Reshaping a minibinder for an Xre-like antitoxin domain

The starting design is a 71-residue minibinder that lays two helices against an antitoxin Xre-like helix-turn-helix domain-containing protein from Thalassospira. Every structure and binding change described here is a computational prediction, not an observation.

Target: MTPKAPLNLEVPHQRMAEVALKALSRIISEWKLSQAEAAAIADMPASSWKRVEAGDYGRKLNKDQMLRVSAIVGIYKSLKLYFNEPIASEWISLENDGPLFRGQRPVYSLITSGLPQFLKVRTYLEALLEGHDPSFPTIAGKPENCFDSKRGSS

Starting binder: MKIPKKKKFNKDDEEDDDFFEDIDDVIDELREAIDELEEEGDDKLNEYIQIAKAFLSELESLKKFKKKKKK

The binder's first helix runs along target P12, R15, M16, V19 and K22, while the loop before it reaches target R26 and Y76. Its second helix follows a largely hydrophobic strip from target M66 to L81, with K63 and K77 offering positive charge. Each step alters the best design so far, the incumbent, and is judged against it.

1. Does V26->I + E58->H leave binding unchanged? No, predicted binding goes up, and the pair makes a new incumbent. In the first helix, I26 keeps target K22 but lets go of V19. In the second, H58 gives up salt bridges to target K77 and R122, holds V73 and adds G74. It also removes a negative charge near target E126, which may help, though either substitution could account for the gain.

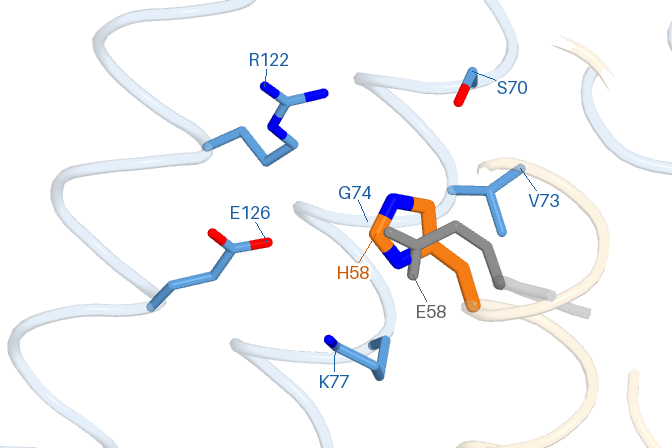
E58->H beside target V73, G74, K77, R122 and E126, with the old side chain gray, the new one orange and target residues blue. The close-ups each come from a single predicted structure, whose polar contacts are dashed; the text counts only contacts that most of the models share.

2. Is there any binding benefit from E47->D? The model finds no benefit and no harm, so E47 stays. The shorter acid in the second helix still touches target K63 and forms the same salt bridge, suggesting that either length can reach this flexible lysine.

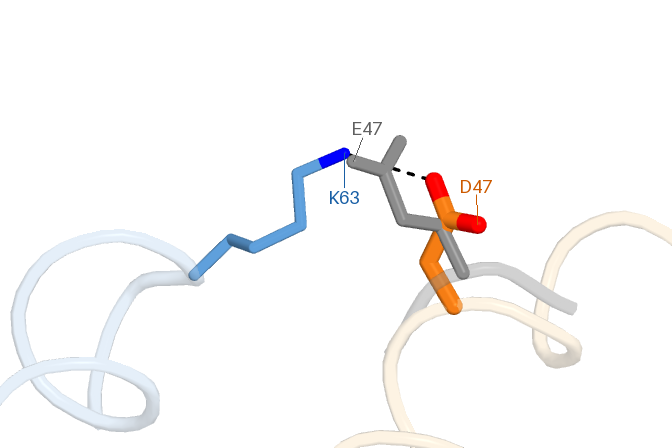
E47->D next to target K63.

3. What happens to affinity when M1->T + F19->R is introduced? Predicted affinity falls, and both are dropped. Position 1 has no lasting target contact in either form. The loop residue F19 rests against target A23, R26 and Y76, whereas arginine only grazes target E30. Losing that aromatic cover is the likelier cause.

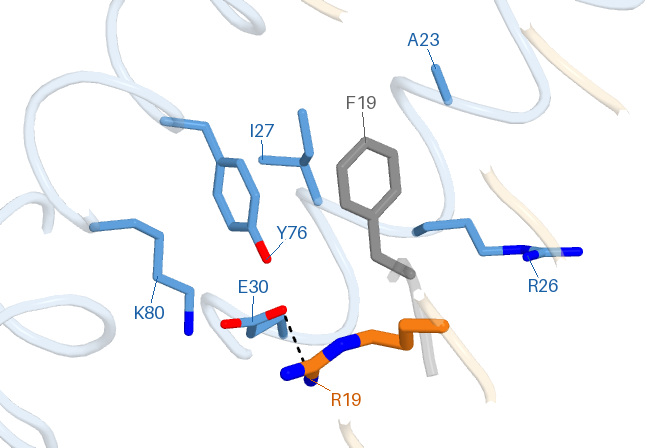
F19->R with target A23, R26, E30 and Y76.

4. Does E36->D + L59->Y enhance affinity, reduce it or leave it alone? It sharply reduces predicted affinity and is set aside. D36 keeps the salt bridge to target R15 but no longer lies against its side chain. Y59 meets target V73, as leucine did, while the first helix loses contacts with target H13, M16 and K22. Aspartate's poor fit in helices and tyrosine's bulk are both plausible culprits.

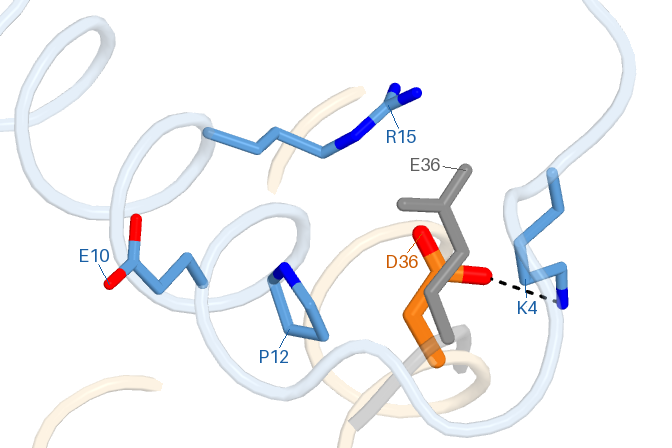
E36->D near target P12 and R15.

5. Does L37->I + E47->L damage binding? It does in the model, so the incumbent stands. I37 keeps target P12 and H13 and adds M16, but L47 cannot form a salt bridge with target K63. The binder also shifts, and its E29 loses a salt bridge to target K22. The lost charge pairs may outweigh the added hydrophobic contact.

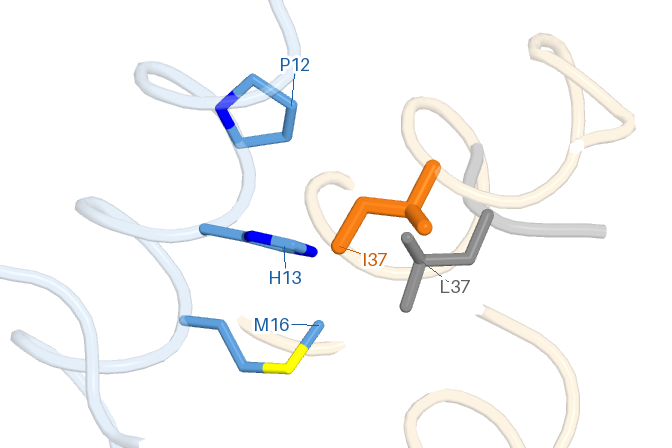
L37->I among target P12, H13 and M16.

6. Is the A54->G + F55->Y variant worse at binding than the incumbent? Yes, it is predicted to be far worse and goes no further. Position 54 only brushes target S70 either way. Y55 retains the ring's contacts with target A20, A23, V69, S70 and V73 and adds a hydrogen bond to the A20 backbone, so contacts alone don't explain the drop. Glycine may loosen the second helix, or burying a hydroxyl may cost more than the bond repays.

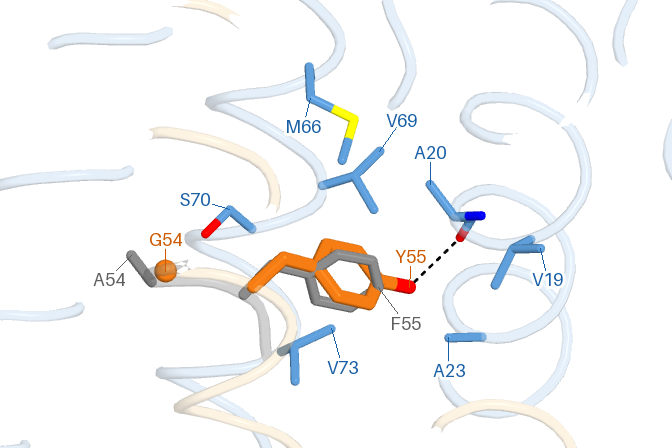
A54->G + F55->Y with target A20, A23, V69, S70 and V73.

7. Does I3->Q + Y48->N leave binding unchanged? No, computed binding goes down, and neither is kept. Position 3 makes no steady target contact before or after. In the second helix, Y48 spans target H13, M16 and M66 and hydrogen-bonds to the backbone of target L61. Asparagine reaches only M16, probably leaving this patch underfilled.

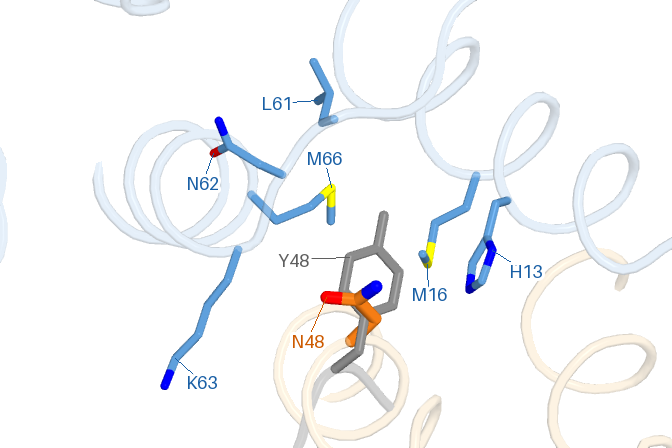
Y48->N with target H13, M16, L61 and M66.

8. Does H58->T + L62->V bring any binding benefit? None: the pair is a predicted liability and is discarded. T58 holds target V73 but loses G74, and V62 keeps target K77 but loses Y76 and K80. The binder shifts as well. These short, branched side chains seem to cover too little of the target helix, though their separate effects are unknown.

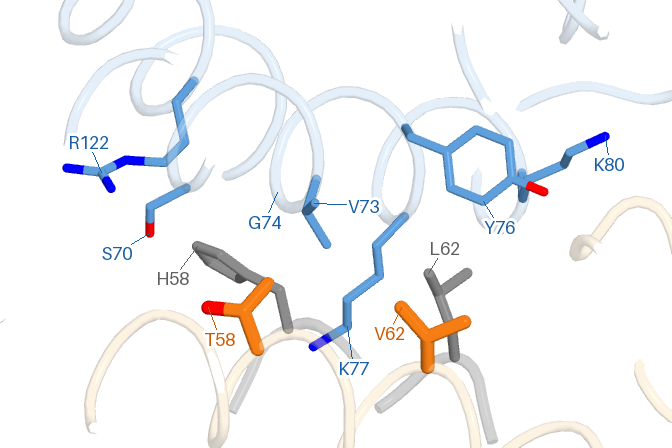
H58->T + L62->V along target V73, G74, Y76, K77 and K80.

9. What happens to affinity with I51->L? Predicted affinity falls steeply, so I51 remains. Isoleucine sits in the second helix against target K63, M66 and L67. With leucine, the model cannot place the binder reliably, leaving no contacts to explain the result. Moving the side chain's branch point may be awkward among this incumbent's neighbouring residues.

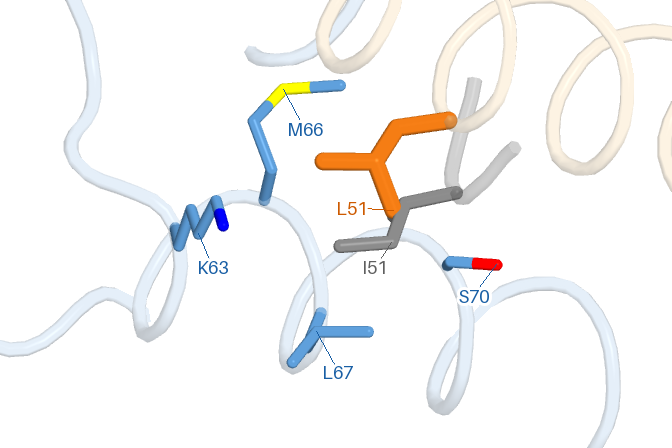
I51->L with target K63, M66 and L67.

10. Is E36->A affinity-enhancing, affinity-reducing or neutral? It is predicted to enhance affinity and joins the incumbent. Glutamate lay against target P12 and R15 and formed a salt bridge with the latter, while alanine touches only P12. That bridge is apparently dispensable. Exposed charge pairs often contribute little, and a small, helix-favoring residue may seat the first helix more comfortably.

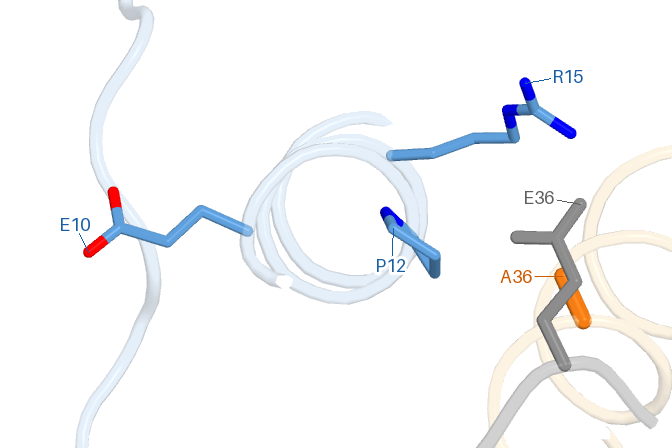
E36->A beside target P12 and R15.

11. Does D42->E + F55->I damage binding? It doesn't: modelled binding improves, and both are carried forward. In the loop between the helices, E42 reaches target L9, where aspartate had no steady contact. I55 keeps target V69 and S70 but releases A20, A23 and V73, and binder E29 gains a salt bridge to target R15. A smaller side chain may let the helices settle differently, but the credit belongs to the pair.

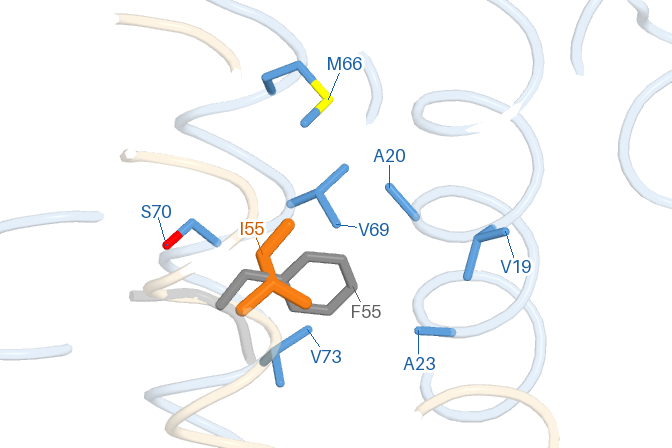
F55->I with target A20, A23, V69, S70 and V73.

12. Is E40->F + F65->I worse at binding than the incumbent? No, the predictions are comparable, and the incumbent stays. At the end of the first helix, F40 extends the contact with target L9 to L7, N8 and P12. I65 meets target L81 just as phenylalanine did. Binder E29 loses its bridge to target R15, and the wider coverage brings no net gain.

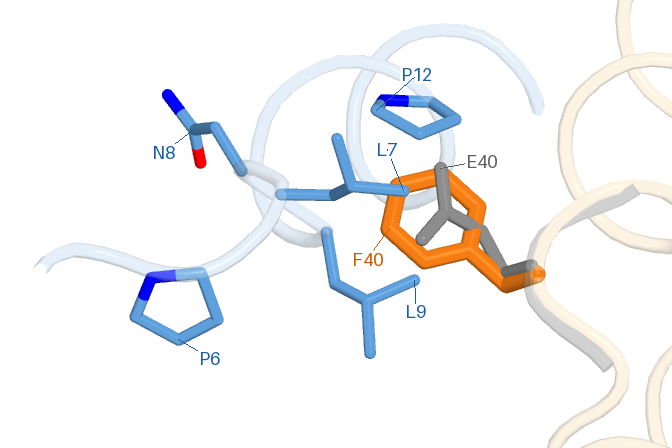
E40->F with target L7, N8, L9 and P12.

13. Does E29->D + S61->D leave binding unchanged? Yes, essentially unchanged in the model, so neither is adopted. D29 still touches target R15 and V19 and keeps the R15 salt bridge, but loses the one to target K22. D61 turns serine's contact with target K77 into a salt bridge. The changes may cancel, or both may matter little.

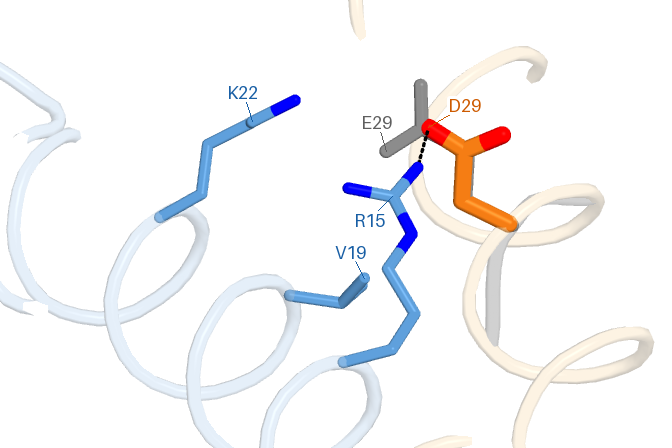
E29->D near target R15, V19 and K22.

14. Is there any binding benefit from L37->A + H58->D? Neither benefit nor harm is predicted, and the incumbent holds. A37 retains target M16 but loses P12 and H13. D58 trades histidine's contacts with target V73 and G74, and its hydrogen bond to K77, for salt bridges to K77 and R122. The binder shifts and its I49 reaches target M16, perhaps compensating for the missing leucine.

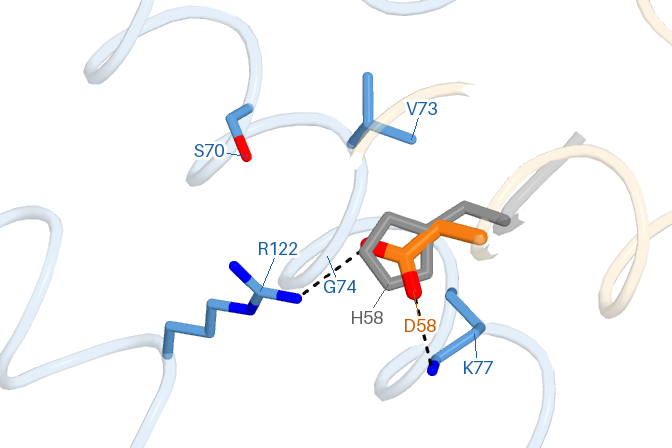
H58->D with target V73, G74, K77 and R122.

15. What happens to affinity when I51->L is introduced into the present incumbent? Predicted affinity holds steady, and I51 is retained. Leucine contacts target M66 and L67 just as isoleucine does. The incumbent has acquired A36, E42 and I55 since step 9, and the smaller residue at 55, one helical turn away, may leave leucine more room. The earlier result could also reflect an uncertain prediction.

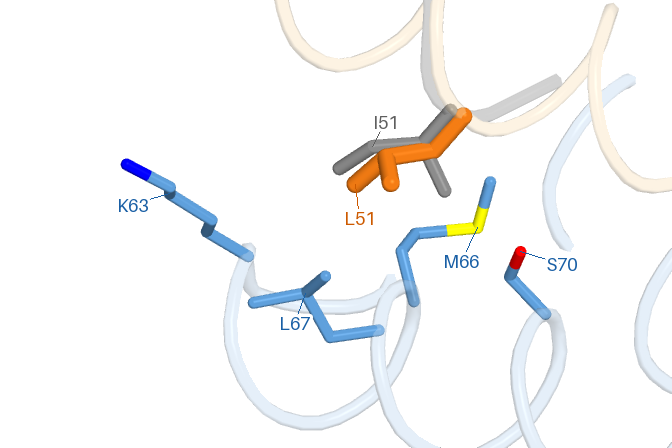
I51->L beside target M66, L67 and S70.

16. Does K2->E enhance affinity, reduce it or leave it alone? It is neutral in the model and is not kept. Neither residue makes a lasting target contact from the binder's N-terminal tail, which probably explains why reversing the charge matters so little.

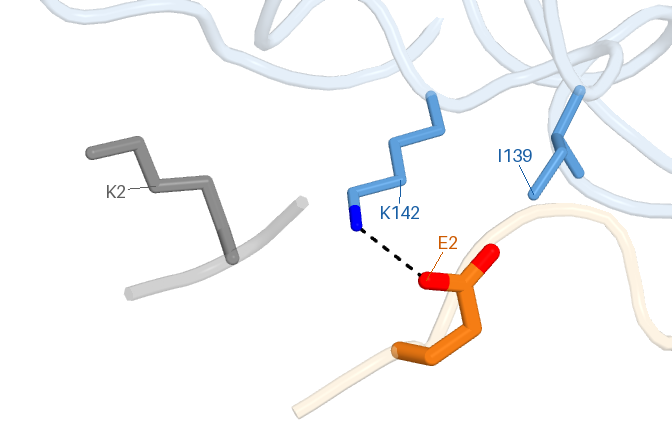
K2->E with target I139 and K142, the old binder overlaid on the new complex.

The best design is the incumbent from step 11, carrying V26->I + E36->A + D42->E + F55->I + E58->H. It is predicted to bind far better than the start, with a confidently modelled interface.

Final binder: MKIPKKKKFNKDDEEDDDFFEDIDDIIDELREAIDALEEEGEDKLNEYIQIAKAILSHLESLKKFKKKKKK

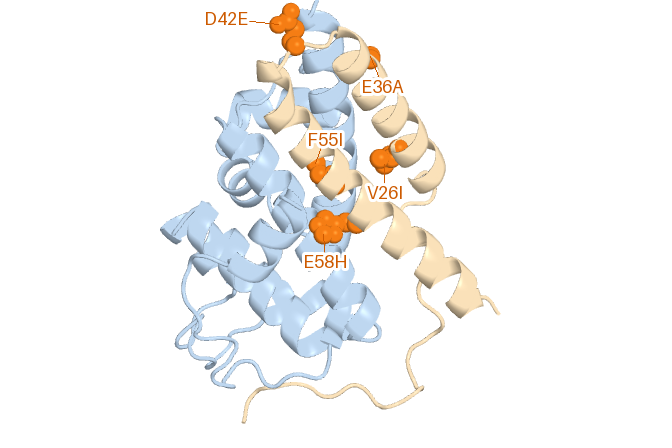
The whole final complex, with the target pale blue, the binder pale orange and side chains that differ from the start shown as orange spheres.

For this target, the predictions favor a well-fitted hydrophobic face across both binder helices. On the first, I26, L30, A33 and L37 cover the stretch from target P12 to A23, with a small alanine preferred at 36. On the second, the favored design has a large aromatic at 48 over target M16 and M66, and aliphatic residues at 51, 55, 59 and 62 along the strip from M66 to K80. H58 sits by target V73 and K77, while in the loops F19 covers target Y76 and E42 reaches target L9.

Around that face, the predictions support an acid at binder 47 for target K63, and acids at 22 and 29 meet target R26, R15 and K22. Adding salt bridges or contacts does not reliably help. They argue against arginine at 19, asparagine at 48, shortening 58 and 62 together, and the combinations that put tyrosine at 55 or 59, although all of these were tested only in pairs. Even leucine at 51 deserves caution, since its predicted effect differs from one incumbent to another.